Side-chain replacements in a minibinder against a DUF2513 protein

The target is a DUF2513 domain-containing protein from Gammaproteobacteria.

Target sequence: MRTDIDYLRGLLGVFLNTEDPFVNTDEMDAAGYDITSPKGIHHYHLLAEQGFISDYKLRRSPEYLGLLYNMNGIQKVPHHTLRLTAEGMAFAQTLEEPSVFEKLKSFSDAPLDVLKDVGGDIFKSILKKRLGIE

Starting binder sequence: SKEEKREFKRAESVLITIVALAKGDKGDLELLSKIREKAAEAGIDEKFVNLVFKMGEEMAKGKDPTLDEFAKEFSQKESAKQMFKLLRVILN

This is the structural model for those sequences.
Amino acid sequence: MRTDIDYLRGLLGVFLNTEDPFVNTDEMDAAGYDITSPKGIHHYHLLAEQGFISDYKLRRSPEYLGLLYNMNGIQKVPHHTLRLTAEGMAFAQTLEEPSVFEKLKSFSDAPLDVLKDVGGDIFKSILKKRLGIE
Amino acid sequence: SKEEKREFKRAESVLITIVALAKGDKGDLELLSKIREKAAEAGIDEKFVNLVFKMGEEMAKGKDPTLDEFAKEFSQKESAKQMFKLLRVILN
């Protein structure tokens, strides 16, 4: 399955737009991001693999990220407290910049770590221009 | 107010992003230096500038991004309000 940068921006946006410091998987589902669906599990695991999501104790193993894997399928575990890591916050915020988001859509076949690095470079270039650093 | 707290959270988010992207690289420190310059021009207390950047640096190293002591101090002081307002202006 290809990386969908629009889906990632939306999913990370759930964390950015809440007034609470934490999010649970039920809130993601209510916002339209079912992390047990094929598309949801793909993108959620990409974020977890990059270390963008943790629980409230900074644990990043899948068992702490609100999923239960068993013979009956994948189930959301309620009451899991999730947050963006510093890395995840940085990526989420760079995607909020429209010119970064549009540029990254043209790289949809790239691995997520490449999208992060390219997005970060574009975002820094924009900030330098705004600050008159050239 | 509730709207004011939300705006501070957004500004904090942007600061974390800049500091996380800067991760010790030489060129990225230029961005932080320019922000300090803009803060000084705006008359923002240097002590609060240092606290804000230290918080972002600790967060980038995997510390809890919502250190209660720093968050309380920033939200209760006018210099902290001015710093977050400046960050929103610079980074938008």

All structures and changes in binding described here are computational predictions, not experimental observations.

Mutant 1 combines S79G and L91Y in binder helix 5. S79 has no lasting contact with the target, while the backbone of L91 hydrogen-bonds to target R130. How does the pair compare with the starting design, the first incumbent?

Result: The mutant scores below the incumbent and cannot be placed reliably on the target. Glycine may loosen the helix, but the effects of the two replacements cannot be separated.

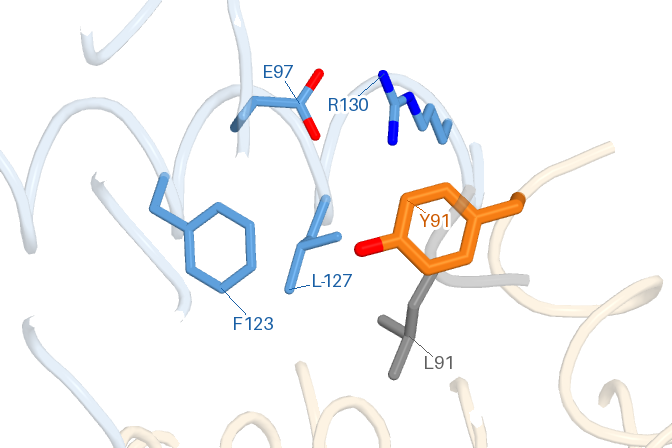
L91Y near target E97, F123, L127 and R130, with the old side chain gray, the new one orange and target residues blue. Throughout, dashed lines are the polar contacts of just the one model drawn; some don't hold up in repeat predictions, and the text doesn't count them.

Mutant 2 makes A20N in binder helix 1, where the alanine just grazes target A90. What does a larger, polar side chain do here?

Result: It is predicted to weaken binding, and the binding mode becomes uncertain. An amide may be hard to accommodate beside a methyl group that offers it no hydrogen bond.

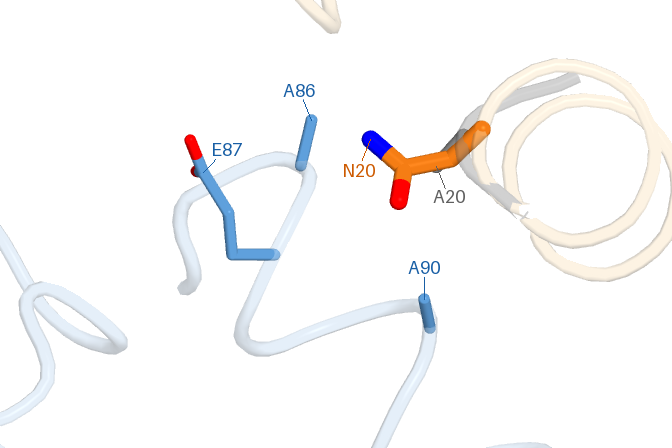
A20N with target A86, E87 and A90.

Mutant 3 carries I90W in binder helix 5. The isoleucine rests against target L131. How does tryptophan fare in its place?

Result: Predicted affinity is lower, and no dependable arrangement of the complex emerges. The broad indole ring may not fit where the compact isoleucine does.

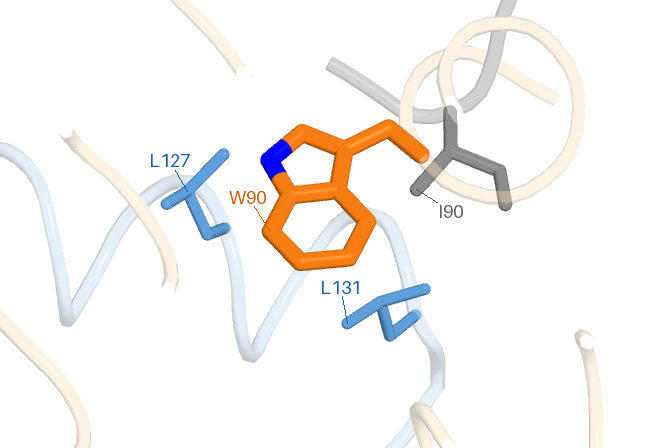
I90W with target L127 and L131.

Mutant 4 introduces G62F in a binder loop, at a glycine that keeps no regular contact with the target. What follows from adding an aromatic ring?

Result: The replacement is predicted to be harmful, leaving the binder's placement in doubt. Contacts do not explain this, though the loop may need backbone angles that glycine adopts most easily.

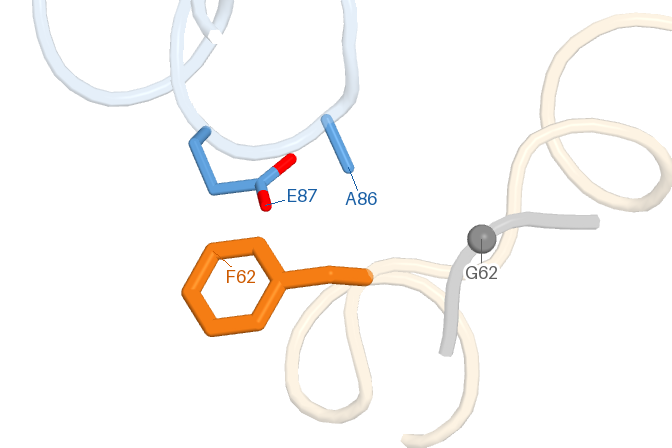
G62F with target A86 and E87.

Mutant 5 pairs D25N in a binder loop with E73N in helix 4. Neither acidic residue consistently touches the target. Does removing their charges matter?

Result: The pair is predicted to be deleterious and yields no trustworthy complex. No direct contact accounts for this, so an effect on the binder's fold or overall charge is only a possibility.

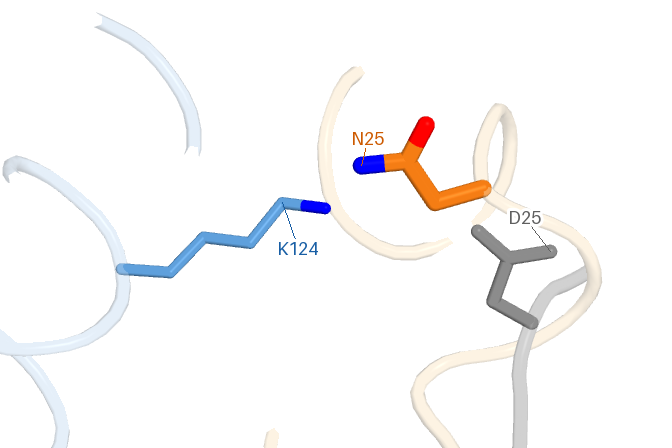
D25N with target K124, the mutant superimposed on the earlier design's pose.

Mutant 6, still built on the starting design, makes V52L in binder helix 3. The valine has no persistent partner on the target. What does a slightly longer hydrophobic side chain do?

Result: It is predicted to strengthen binding greatly, and this mutant becomes the incumbent. L52 also stays out of the interface, but binder M59 now lies against target M89 and A90, and binder D64 forms a salt bridge with target R60. Leucine probably adjusts the binder's internal packing so that helix 3 and the following loop meet the target better.

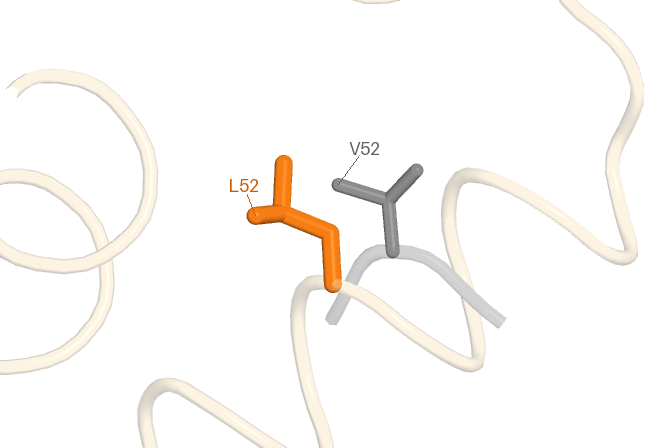
V52L, with no target residue near enough to be drawn.

Mutant 7 adds D64N in that loop and L91Y in helix 5. Besides its salt bridge with target R60, binder D64 leans on target T85 and hydrogen-bonds to the backbone of target A86, with the like charge of target E87 nearby. Binder L91 now only brushes target L127 and R130. How does this combination fare?

Result: Predicted affinity is much higher, and the new incumbent carries V52L, D64N and L91Y. Binder Y91 sits against target E97 and R130, hydrogen-bonding to E97 and, through its backbone, to R130. Binder N64 only skims target L58 and R83, and binder P65 loses its contacts with target R83 and A86. Tyrosine's ring and hydroxyl plausibly anchor helix 5, while asparagine may relieve repulsion from target E87. Neither can take sole credit, and L91Y was also part of the lower-scoring mutant 1, in different company.

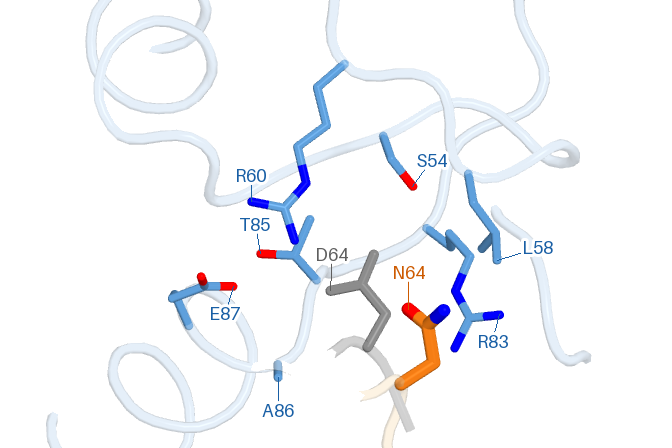
D64N with target S54, L58, R60, R83, T85, A86 and E87.

Mutant 8 makes R10K in binder helix 1 and L32I in helix 2. R10 lightly touches target L16, N17 and Q93, whereas L32 has no regular target contact. What comes of two chemically conservative replacements?

Result: The mutant scores far below the incumbent, with no reliable docking. Arginine's reach or leucine's fit within the helix may matter, but the sparse contacts cannot say which.

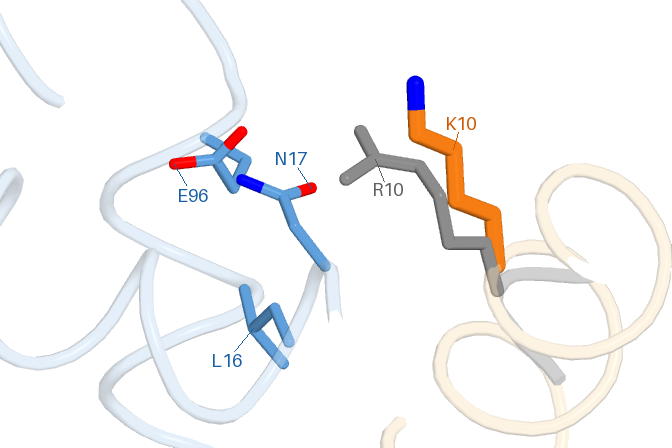
R10K with target L16, N17 and E96.

Mutant 9 reverses a charge with K63E. This binder loop lysine makes only glancing contact with target A86. How does the prediction respond?

Result: The reversal is predicted to be very harmful. E63 finds no lasting partner. Elsewhere, binder K9 loses its hydrogen bond to the backbone of target F15, and binder S13 and Y91 lose their packing against target M89 and E97, respectively. A negative charge in the neighborhood of target E87 may shift the whole binder.

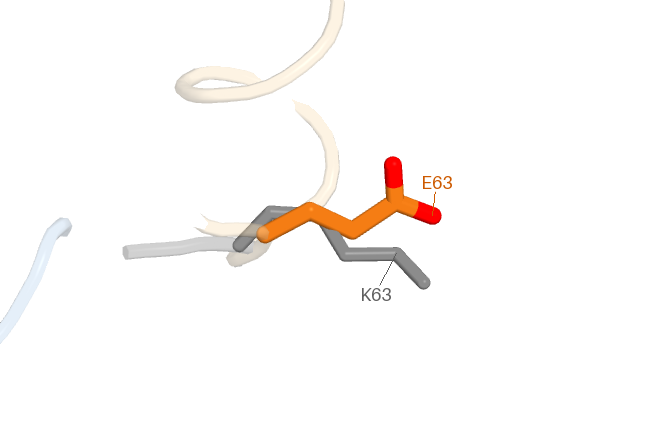
K63E, with no target residue within drawing range.

Mutant 10 puts K63W at the same loop position, on the fringe of target A86. What happens with a bulky, uncharged side chain?

Result: Binding is predicted to weaken, though less than with glutamate. W63 still only grazes target A86. Binder K9 gains packing with target E19, binder D28 gains it with target K128, and binder K26 forms a salt bridge with target D121, but binder S13 no longer rests on target M89. Both replacements at position 63 remove a positive charge, which suggests that this charge is useful even without close contact.

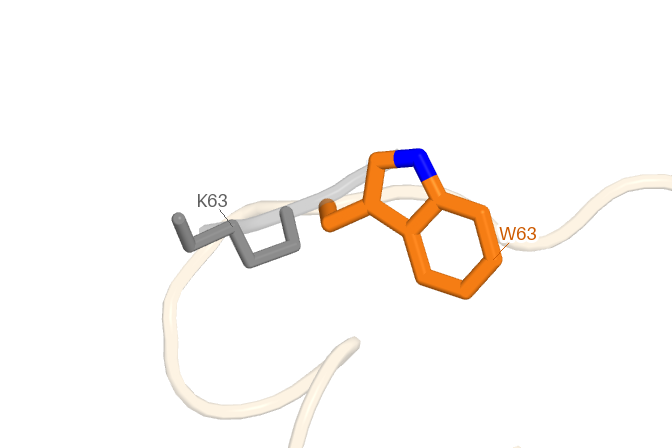
K63W, with no target residue close enough to appear.

Mutant 11 joins L21F in binder helix 1 to I90V in helix 5. L21 nestles against target F123 and K124, while I90 now has only slight contact with target L127, R130 and L131. What is the effect of enlarging one and trimming the other?

Result: Predicted affinity is much lower, and the bound arrangement is uncertain. Phenylalanine may crowd the target helix, or valine may leave a gap, but neither is tested alone.

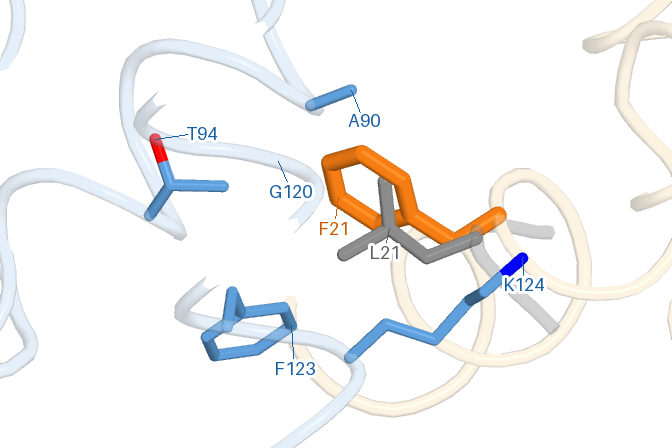
L21F with target A90, T94, G120, F123 and K124.

Mutant 12 carries K2H near the start of binder helix 1, where the lysine lies against target E19. How does histidine compare?

Result: It is predicted to be neutral, so the incumbent stays. H2 keeps the packing and adds a hydrogen bond to target E19, while binder N64 gains one to the backbone of target L84. Such bonds may bring little net benefit because they replace bonds to water.

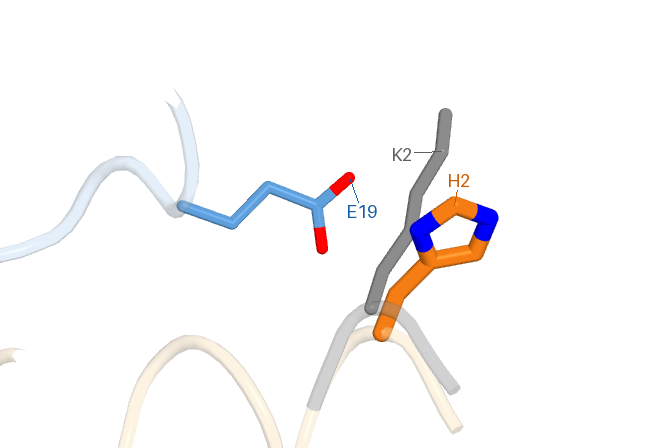
K2H with target E19.

Mutant 13 combines P65K in a binder loop with Y91L, which restores the original leucine in helix 5. P65 has no sustained target contact, while Y91 both packs and hydrogen-bonds with target E97 and R130. Where does this mutant rank?

Result: It scores far below the incumbent and has no well-defined position on the target. Leucine cannot make tyrosine's side-chain hydrogen bond, which fits a useful role for Y91, but losing proline's rigidity could also be responsible.

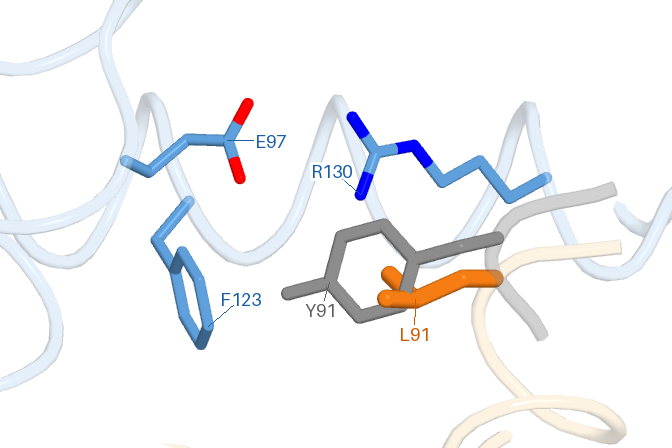
Y91L with target E97, F123 and R130.

Mutant 14 introduces L31F in binder helix 2 and I90Y in helix 5. L31 fits against target K128 and I133, and I90 skirts target L127, R130 and L131. How are two aromatic rings received?

Result: Together they are predicted to be strongly deleterious, with no credible placement of the binder. As mutants 3 and 11 also hint, this stretch of the target may suit aliphatic side chains better than rings, although only I90W tests that in isolation.

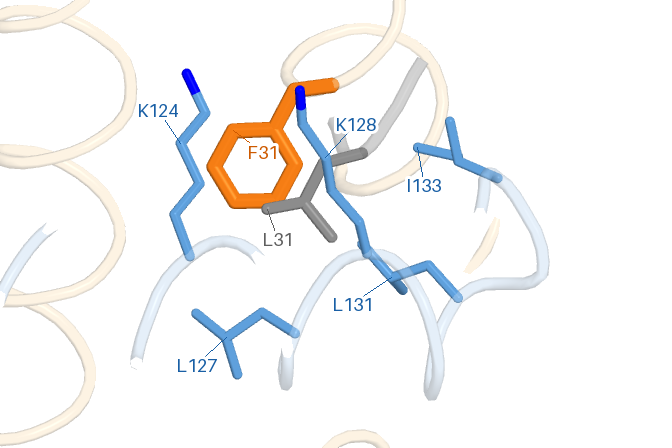
L31F with target K124, L127, K128, L131 and I133.

Mutant 15 makes K34Y in binder helix 2. The lysine lies across the hydrophobic target residues L131 and I133. What does tyrosine do on this surface?

Result: It is predicted to weaken binding sharply, and the complex cannot be modelled with confidence. A rigid ring may be unable to follow the surface as lysine's flexible chain does.

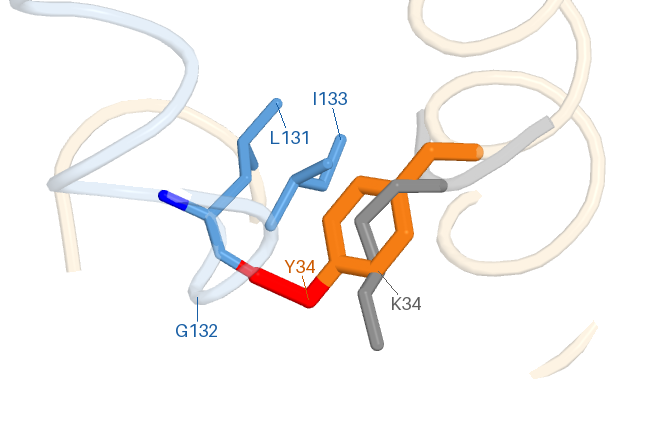
K34Y with target L131, G132 and I133.

Mutant 16 replaces the same lysine through K34I. How does an aliphatic side chain fare against target L131 and I133?

Result: Predicted affinity is again much lower. Yet I34 still contacts both residues, and binder L21 gains packing with target G120, so the contacts do not explain the drop. Tyrosine and isoleucine both lack lysine's charge and flexibility, either of which may matter here.

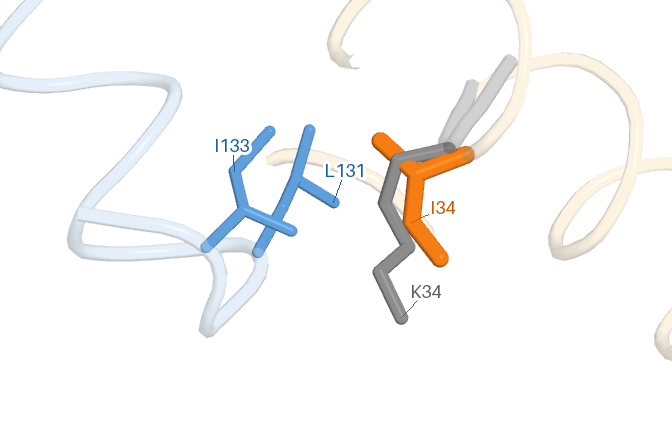
K34I with target L131 and I133.

Mutant 17 couples R10V in binder helix 1 with P65D in a loop. R10 is at the edge of contact with target L16, N17 and Q93, and P65 has no consistent partner. What does changing both do?

Result: The pair is predicted to be highly harmful and leaves the binding mode unresolved. Valine's low helix propensity, a looser loop or a more negative charge could each contribute. Neither position has been changed alone, so the cause remains open.

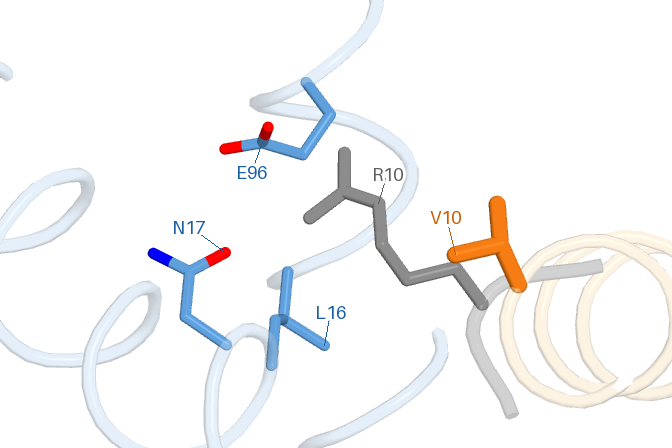
R10V with target L16, N17 and E96.

Mutant 18 makes S13T in binder helix 1. The serine sits against target M89 and hydrogen-bonds to target Q93. What does an extra methyl group do?

Result: The replacement is predicted to be harmless but brings no advantage, and it is not kept. T13 retains the contact with target M89 and loses the bond to Q93. Binder N64 gains a hydrogen bond to the backbone of target L84 and packing with target T85, which may offset the loss.

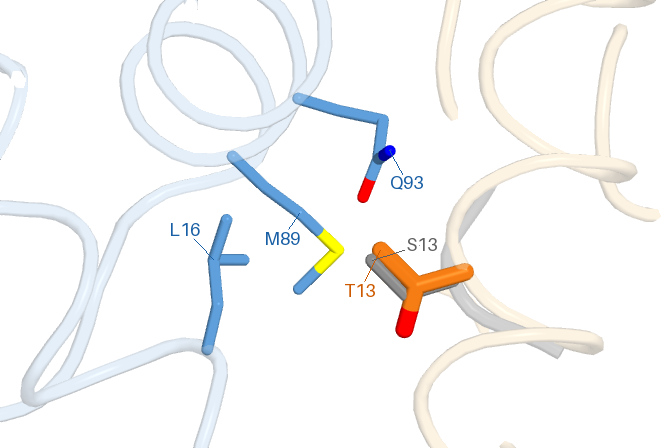
S13T with target L16, M89 and Q93.

The best design overall is mutant 7, carrying V52L, D64N and L91Y. It scores far above the starting design, and its interface is predicted with confidence.

Final binder sequence: SKEEKREFKRAESVLITIVALAKGDKGDLELLSKIREKAAEAGIDEKFVNLLFKMGEEMAKGKNPTLDEFAKEFSQKESAKQMFKLLRVIYN

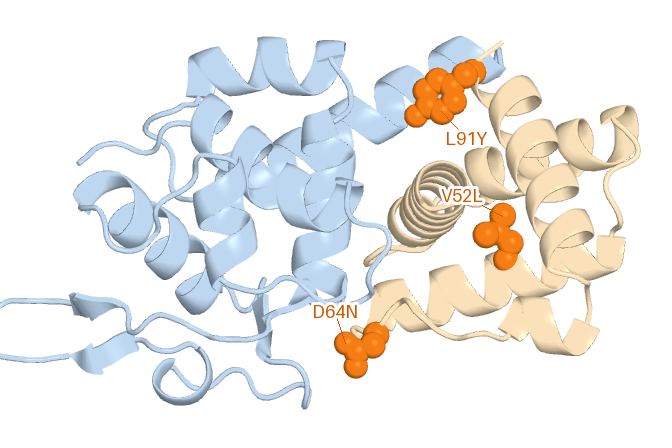
The final complex, with the target pale blue, the binder pale orange and the side chains that differ from the start as orange spheres.

The predictions favor a binder whose helix 1 begins with polar, mostly basic contacts. Binder K2 and R6 meet target E19, with histidine also acceptable at position 2, and binder K9 hydrogen-bonds to the target backbone at F15, T18 and D20. Farther along, a small serine or threonine at binder position 13 fits against target M89, and binder V14 and T17 cover the area around target Q93. Aliphatic I18 and L21 on the binder meet the target helix bearing F123, K124 and L127. Near the target's C-terminus, binder D28 pairs with target K128, binder E30 and L31 rest on target I133, and lysine is preferred at binder position 34.

The largest predicted gains come with leucine at binder position 52, which appears to bring binder M59 onto target M89 and A90, and with the combination of neutral N64 and a Y91 that reaches target E97 and R130. The predictions argue for keeping binder A20, G62 and K63, despite their scant contacts. They disfavor tyrosine or isoleucine at binder position 34 and tryptophan at 90, and, on the weaker evidence of paired replacements, aromatic rings at 21 and 31 and changes to binder R10 or P65.